Q: What is the target, and how does the starting design sit on it?

A: The target is an NAD(P)H-dependent oxidoreductase from Actinomycetota, or possibly one domain of it, and the binder is a 75-residue minibinder. The structures and all effects on binding are computed predictions, not measurements.

Target sequence: MAVHTRDDHHRGVFTVCGSLGEISANRAALHVVHHTLAESAVPVVDDATLGVIPPLQPDLVDTPGDAVATFRRHIADASAVIIAAPEYAGSLAGSVKNALDWVVGSGELYEKPVGILSAGTSGGPFARQVLAQTLLWQGAHVVAQLGIPAPRTKSDASGAITDAATIEAIRAFVAAVLAATRLEPSARTLLSTQVAATVGASRSLTAPYPIEV

Starting binder: DIDKEELIEELKKKAKEIMKKYGGSEYGADTALQAILAEIAEAVVDSGKLSEKDVEELFKYAFEIRKEKKEKLES

Structure prediction before any mutation:
């Protein structure tokens, strides 16, 4: 059976920075993402809610308040999501994990193409692993991943990324996300399985059957 | 009307060329992989001839050549 092509209308990319500080390497990486998307005339909505999303309260999933409702709506409306997340204490930043917890039951990530990125001393390998694992369990398609190690050596005094190889890696990462939006969901599932494996993640660590979407 | 098997072989050849040309630096193997995946996605959309099994084979191939490239750089 031939793979069916996806509608190539773009509703834009929703970007999430997991670093809540004023200056961060992950924000700097997202600036390059935003510039790349603008060059391709792809609309961008950048998240402004992460710092005010409360801890998940399961009793409130249907009445979550404005920050969560806005976060969910931006995911639902986007053709793809890009998450730049720091690695704190050998794991995914808690703010990002908590925001994703609010989306488990509501389903906006189901079959959603997601690119994951982490900038930090070692390139956030454990943050990327946990993020990919979390996304796979919510039925998202992890379609590209990038670690940016030693980001201060790749930036100028203002914190802006200036290293040409790093900029090219981010541009290729964005291109991969955009290309994946053109694939049928079944083809994206195949892609996502391979991408997630590169960071040590799978929907089922030991299950013998494929991830269904 | 391009033969499906010929398209698959051309994509594999192009993947190797991209990896050889661009895969040699810190980000090079991953940058090259993402360019290769974009080429495969475009071919799937534009040709309409690749089955799910064909796509799976091409993705696995791309990830295998990325793995081989990274192993050479680490050795």
């Amino acid at each position: 059976m031939a793979v069916h092509t996806r509608d190539d209308h773009h509703r834009g990319v929703f970007t999430v920075c997991g670093s809540l500080g004023e200056i961060s390497a992950n924000r700097a990486a997202l600036h390059v993402v935003h510039h790349t998307l603008a060059e391709s005339a792809v609309p961008v909505v950048d998240d402004a809610t992460l710092g005010v999303i409360p801890p998940l309260q399961p009793d409130l999933v249907d009445t979550p308040g404005d920050a969560v409702a806005t976060f969910r709506r931006h995911i639902a409306d986007a053709s793809a999501v890009i998450i730049a997340a720091p690695e704190y204490a050998g794991s995914l930043a808690g703010s990002v994990k908590n925001a994703l917890d609010w989306v488990v039951g509501s389903g906006e990530l189901y079959e959603k193409p997601v690119g994951i990125l982490s900038a930090g001393t070692s390139g956030g390998p454990f943050a990327r692993q946990v993020l990919a694992q979390t996304l796979l369990w919510q039925g998202a398609h992890v379609v590209a991943q990038l670690g940016i190690p030693a980001p201060r050596t790749k930036s100028d005094a203002s914190g802006a990324i200036t290293d040409a190889a790093t900029i090219e890696a981010i541009r290729a990462f964005v291109a991969a996300v955009l290309a994946a939006t053109r694939l049928e969901p079944s083809a994206r599932t195949l892609l996502s399985t391979q991408v997630a494996a590169t960071v040590g993640a799978s929907r089922s660590l030991t299950a013998p059957y494929p991830i269904e979407v | 009307d391009i033969d499906k098997e010929e398209l698959i072989e051309e994509l594999k050849k192009k993947a190797k060329e991209i990896m050889k040309k661009y895969g040699g630096s810190e980000y090079g193997a991953d940058t090259a992989l993402q360019a290769i995946l974009a080429e495969i996605a475009e071919a799937v959309v534009d040709s309409g001839k690749l089955s799910e099994k064909d796509v799976e084979e091409l993705f696995k191939y791309a990830f295998e050549i990325r793995k081989e490239k990274k192993e050479k750089l680490e050795s």

The binder's second helix runs from the target's K154 past an alanine-rich helix to R182 and L183, with salt bridges from binder E26 to K154 and binder D46 to R182. Its third helix lies along the target's S186 to T198.

Q: Binder L50 sits in a loop and makes no lasting contact with the target. Is L50Y predicted to weaken or strengthen the grip?

A: Neither, the predicted grip is essentially unchanged. The tyrosine finds no partner either, which may explain it, although binder V45 now touches target L183. The starting design remains the running best.

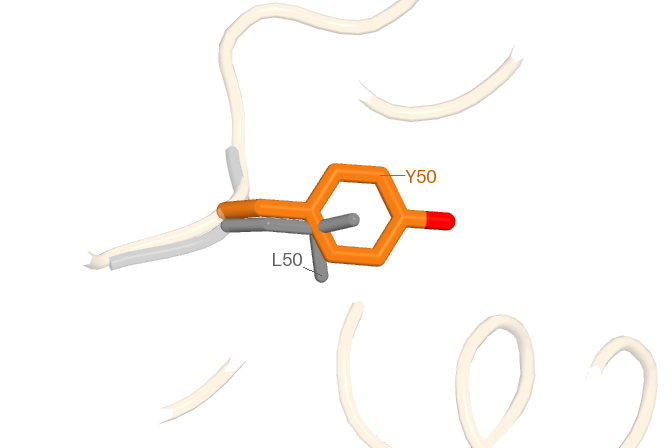
L50Y, with the old side chain gray and the new one orange; target residues, blue in these close-ups, are too distant to appear here. Throughout, dashed lines are the polar contacts of just the one model drawn; the description keeps to bonds found in a majority of the models.

Q: Besides the E26 salt bridge, binder Y27 hydrogen-bonds to target K154 and T166 and touches L146, I148, P149, A165 and A169. What would you anticipate from E26I with Y27F?

A: Essentially no change in predicted binding, so neither is kept. I26 loses the target, and F27 retains only P149 and A169. Binder T31 and F63 pick up target E168 and L191. Those gains may compensate, or the lost polar bonds may be worth little.

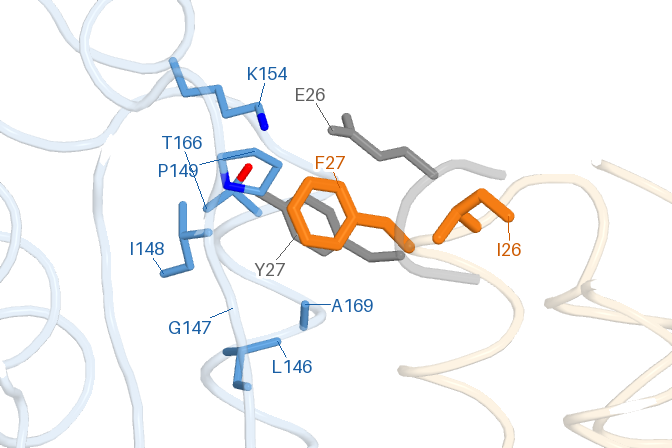
Y27F and E26I, with target L146, I148, P149, K154, T166 and A169.

Q: Binder A35, in the second helix, and E74, in the third, have no steady partners. How do you rate A35K with E74Q?

A: Beneficial, by prediction, and both enter the running best. K35 lies against target E168 and A172 and forms a salt bridge with E168, while binder F63 gains target L191. Q74 stays clear, so the lysine reaching an acidic neighbor is the likelier cause, though the swaps are not separated.

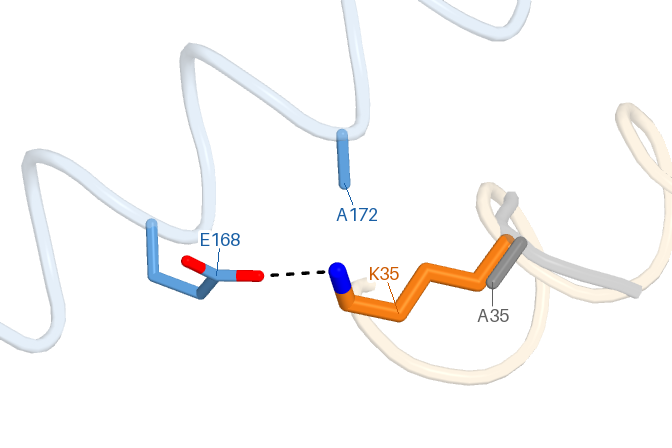
A35K, with target E168 and A172.

Q: Binder V44 rests on target L183, close to the D46 bridge to R182. Should the V44W and D46E variant be expected to bind worse than the running best?

A: Yes, far worse. W44 moves to target A187, and E46 makes no salt bridge. Farther along, binder Q34 leaves target A172, F173 and A176 for A144 and Q145. That suggests a displaced helix, whether from the bulky ring, the longer acid or both.

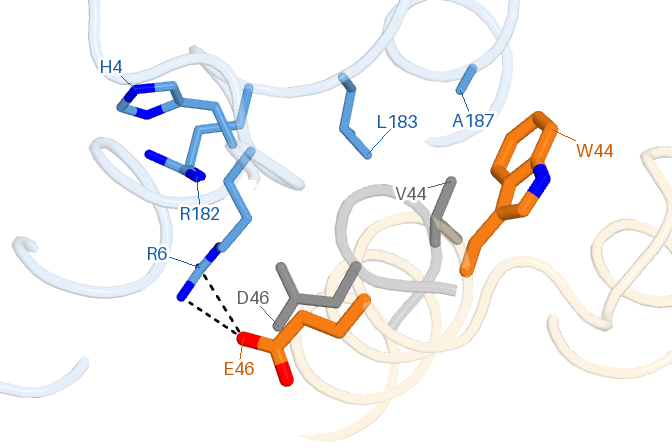
V44W and D46E, with target R182, L183 and A187.

Q: Binder A41 sits against target A179 and L183, and E42 just grazes R182. Does A41K with E42Q raise, lower or preserve predicted binding?

A: It lowers it sharply. K41 keeps the alanine's partners, reaches target L191 and hydrogen-bonds to the A176 backbone, while Q42 hydrogen-bonds to R182. However, binder Y27 loses target I148, and binder Q34 loses F173 and its hydrogen bond to the Q145 backbone. A long, charged residue may fit poorly in this nonpolar spot, despite the new bonds.

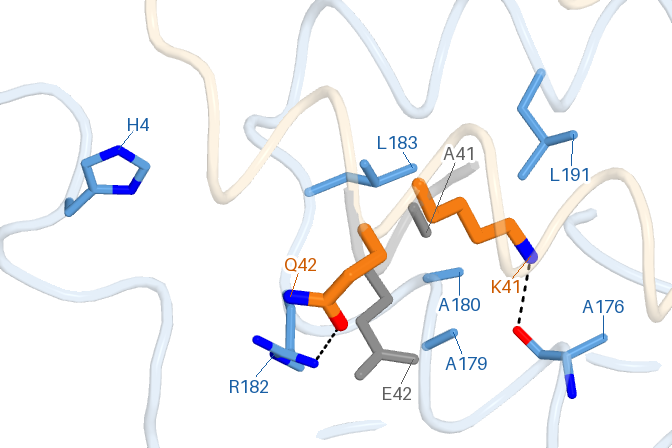
A41K and E42Q, with target A176, A179, R182, L183 and L191.

Q: In the third helix, binder F59 covers target L190 and L191. Does F59L improve predicted binding?

A: It appears not; it worsens. L59 touches the same leucines, but the bridge from binder D46 to target R182 is lost. The broader phenylalanine ring probably fills this hydrophobic patch better.

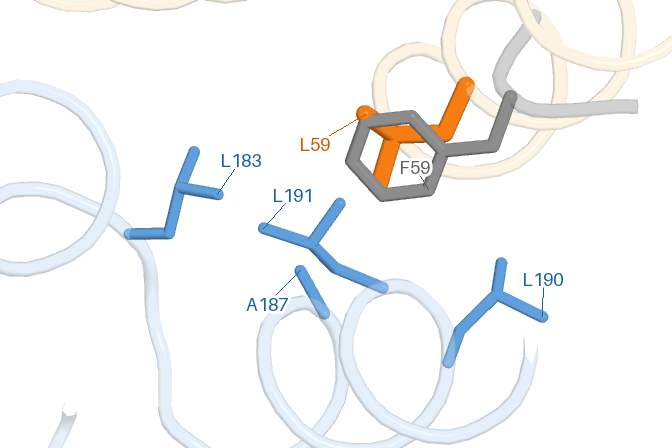
F59L, with target L183, A187, L190 and L191.

Q: Back at binder A41, against target A179 and L183, does A41L weaken or strengthen the modelled grip?

A: It weakens it greatly. The leucine keeps both partners, but binder V44 comes off target L183 and the D46 bridge to R182 breaks. Since leucine is nonpolar, size is the likely problem: it seems to prop the helices apart.

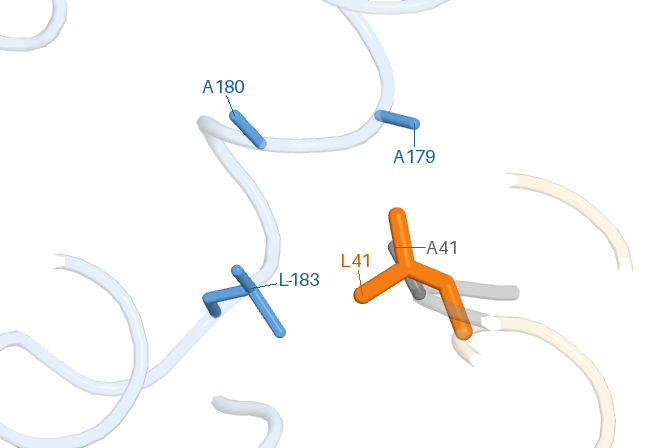
A41L, with target A179, A180 and L183.

Q: What would you anticipate from A41D, at that same spot, together with E56F, where the binder's glutamate lies on target L190?

A: A steep predicted decline. The binder cannot be placed with confidence, so there are no new contacts to interpret. Burying a charge at position 41 is a plausible cause, but E56F may contribute.

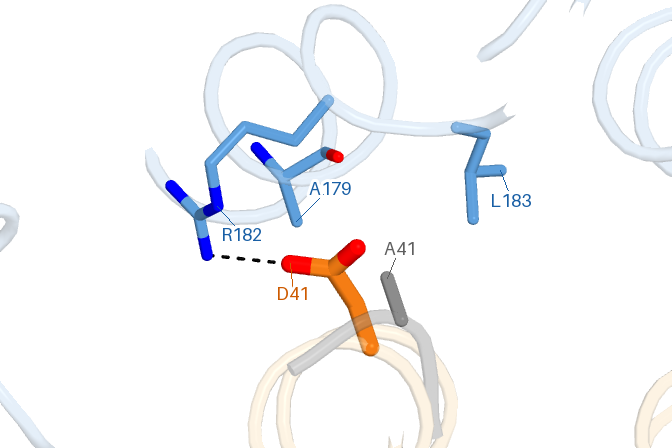
A41D, with target A179, R182 and L183.

Q: Binder L37 touches target L191, and binder R66 touches T198. How do you rate L37M with R66M?

A: Most likely harmful to predicted binding. M37 still meets L191, but M66 hardly reaches T198. Binder F63 trades target L191 and V195 for A197, and binder Q34 loses A172, although binder E52 gains a hydrogen bond to S186. The packing seems to loosen, and neither swap can be blamed alone.

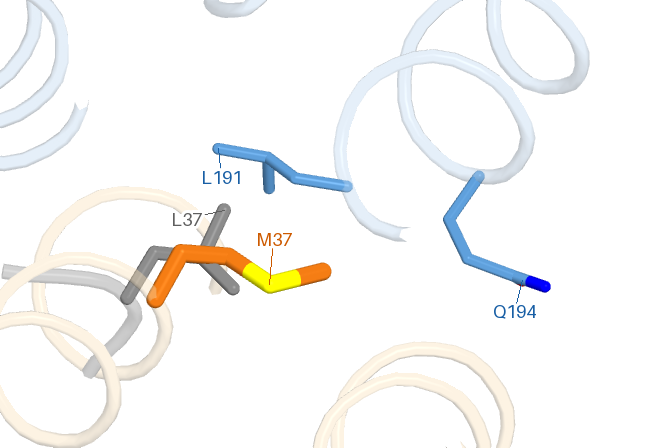
L37M, with target L191 and Q194.

Q: Binder Q34 lies on target A172, F173 and A176 and hydrogen-bonds to the Q145 backbone. Should Q34N be expected to bind worse than the running best?

A: No, it is predicted to bind better, and it becomes the running best. N34 keeps the same packing partners, without the hydrogen bond in this model. The contacts do not explain the gain, though a shorter amide may sit more easily against these small alanines.

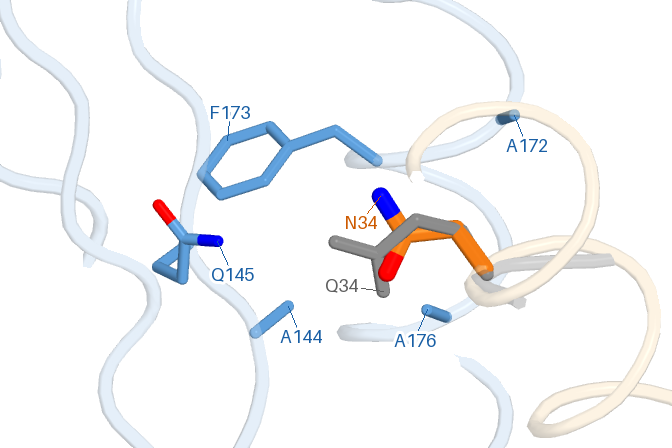
Q34N, with target A144, Q145, A172, F173 and A176.

Q: Binder A38 touches target A175, and binder F63 spans L191, Q194, V195 and T198. Does A38H with F63L raise, lower or preserve predicted binding?

A: It preserves it, and the running best stands. H38 adds target A179, while L63 keeps only Q194 and T198. Binder N34 bonds to the Q145 backbone, binder E26 and Y27 lose their bonds to K154, and Y27 also leaves A165. Gains and losses may cancel.

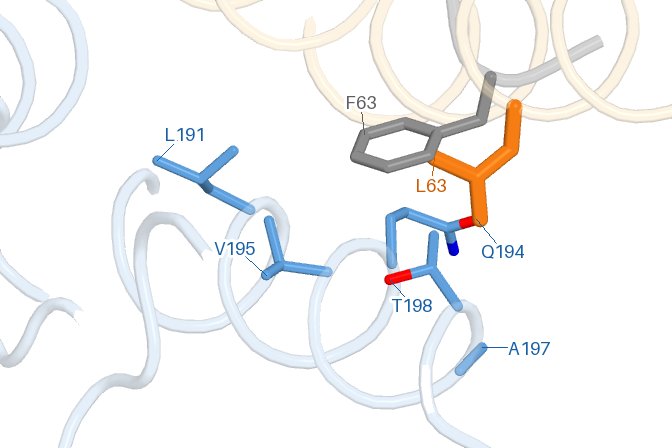
F63L, with target L191, Q194, V195 and T198.

Q: Binder K60 only brushes target Q194. Does K60Q improve predicted binding?

A: It appears not; nothing much changes, and it is not kept. The glutamine is just as marginal, so this charge probably matters little.

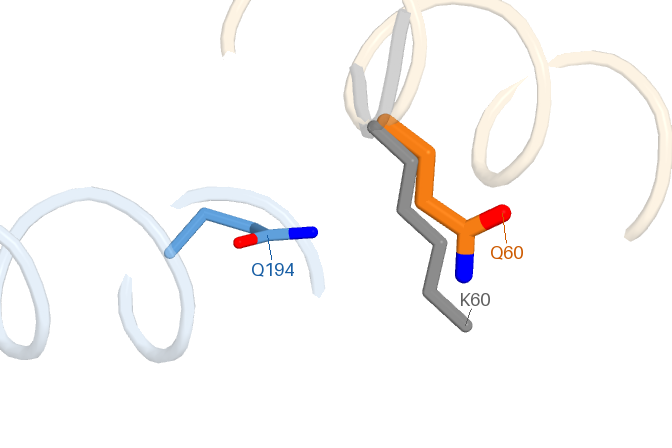
K60Q, with target Q194.

Q: With binder E56 on target L190, and F63 on L191, Q194, V195 and T198, does E56R with F63Y weaken or strengthen the modelled grip?

A: Neither, so the running best stays. R56 still lies on L190, suggesting that the side chain's carbon stem matters more than its charge. Y63 holds only Q194 and T198. Binder N34 again bonds to target Q145, while binder E26 loses K154 and Y27 loses A165.

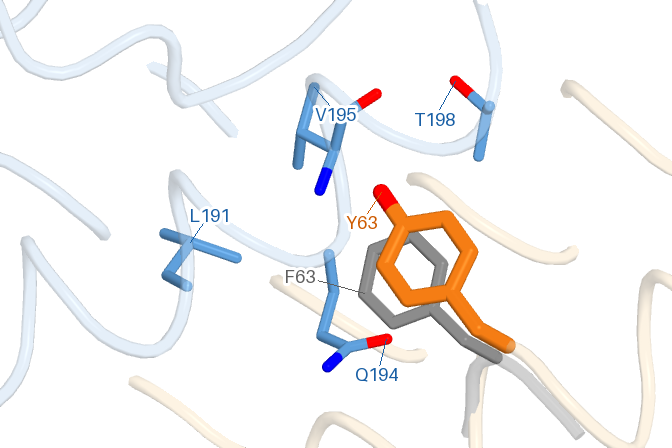
F63Y, with target L191, Q194, V195 and T198.

Q: Binder K35 bridges to target E168 and touches A172, and F59 covers L190 and L191. What would you anticipate from K35R with F59L?

A: A decline in predicted binding. R35 keeps the salt bridge and A172, and L59 keeps both leucines, so the contacts say little. The earlier F59L result makes the lost ring the likelier cause.

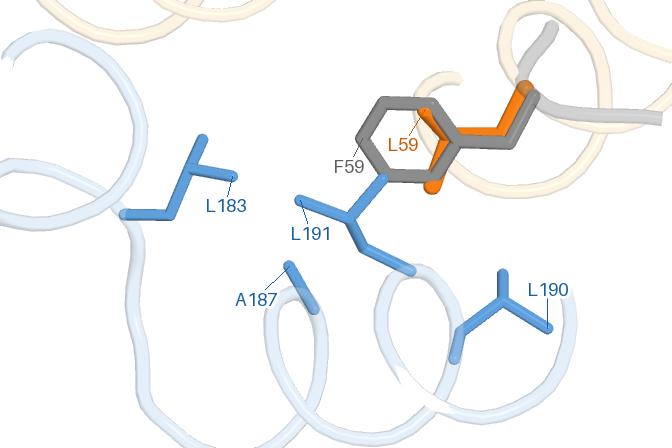
F59L, with target L183, A187, L190 and L191.

Q: In the running best, binder E52 merely skims target S186 and L190. How do you rate E52S?

A: Neutral, by prediction, and it is not carried forward. S52 skims only L190, and binder F59 slips off that residue. Position 52 seems peripheral.

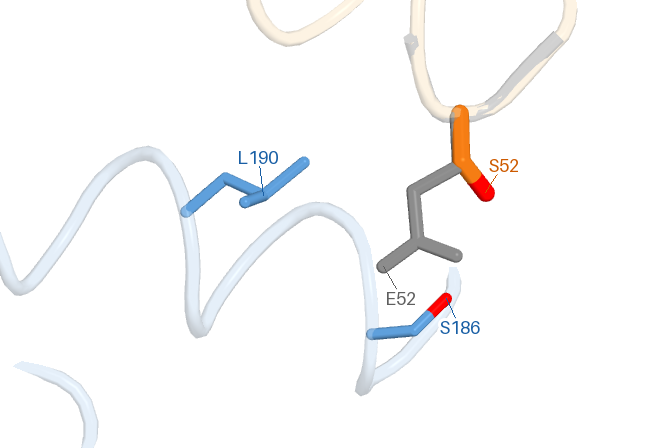
E52S, with target S186 and L190.

Q: Now that the binder carries N34, should F59L alone, replacing the ring on target L190 and L191, be expected to bind worse than the running best?

A: Yes, worse. L59 again touches both leucines, and no contact is lost elsewhere. The penalty therefore needs neither K35R nor a broken salt bridge, which supports the inference that the ring itself fits better.

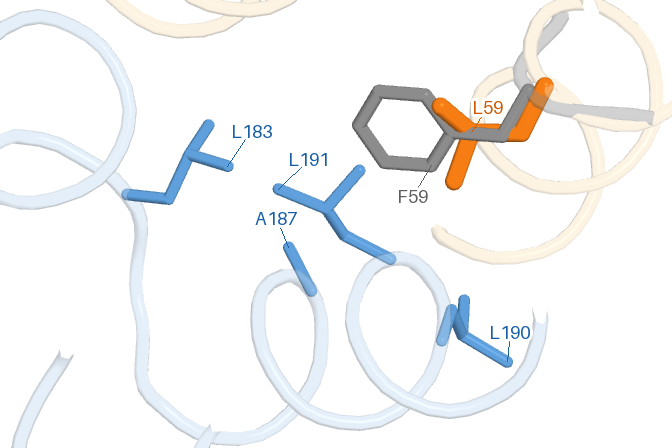
F59L, with target L183, A187, L190 and L191.

Q: Binder Y27 currently touches target I148, P149, A165 and A169 and hydrogen-bonds to K154 and T166, while binder T31 touches E168 and A169. Does Y27L with T31A raise, lower or preserve predicted binding?

A: It raises it, and both join the running best. L27 touches just T166 and A169, and A31 just A169. Binder E26 loses its bridge to K154, while binder N34 bonds to the Q145 backbone. Smaller nonpolar side chains may let the helix settle closer, but the contacts do not establish this, and neither swap appears alone.

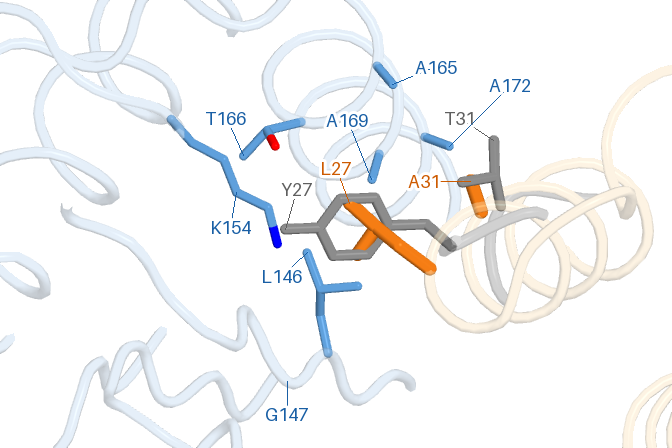
Y27L and T31A, with target L146, K154, A165, T166 and A169.

Q: Which design is best overall?

A: The one carrying Y27L, T31A, Q34N, A35K and E74Q. It is predicted to bind far better than the start, with a confidently modelled interface.

Final binder: DIDKEELIEELKKKAKEIMKKYGGSELGADAALNKILAEIAEAVVDSGKLSEKDVEELFKYAFEIRKEKKEKLQS

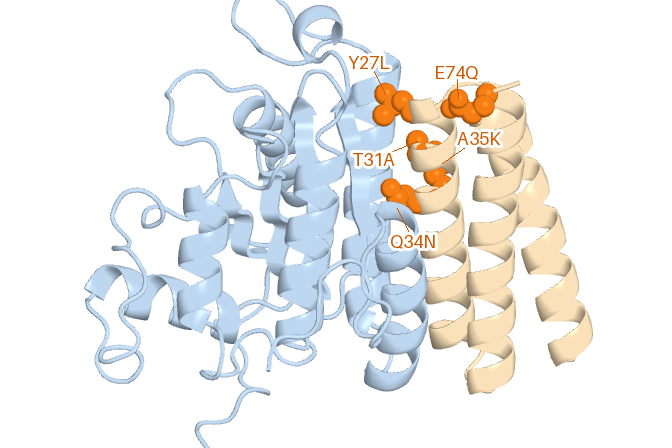
The final complex, with the target pale blue, the binder pale orange and the side chains that differ from the start as orange spheres.

Q: What does this target want from a binder?

A: The predictions favor compact side chains along the binder's second helix, facing the target's alanines: L27 and A31 as a pair at A169, the short amide N34 at A172, F173 and A176, and especially A41 at A179 and L183. They also favor keeping salt bridges from binder K35 to target E168 and binder D46 to target R182, though neither is isolated as a cause. Bonds to target K154 appear dispensable.

Over the target's L183, L190 and L191, they favor hydrophobic cover from binder L37, V44 and the ring of F59. Binder F63 and R66 extend the interface to target T198, with position 63 accepting leucine or tyrosine in the pairs tried. Binder positions 50, 52 and 60 seem tolerant.

The predictions argue against a larger or charged residue at binder position 41, leucine at 59, V44W with D46E, and L37M with R66M. Overall, they favor a close fit over extra contacts.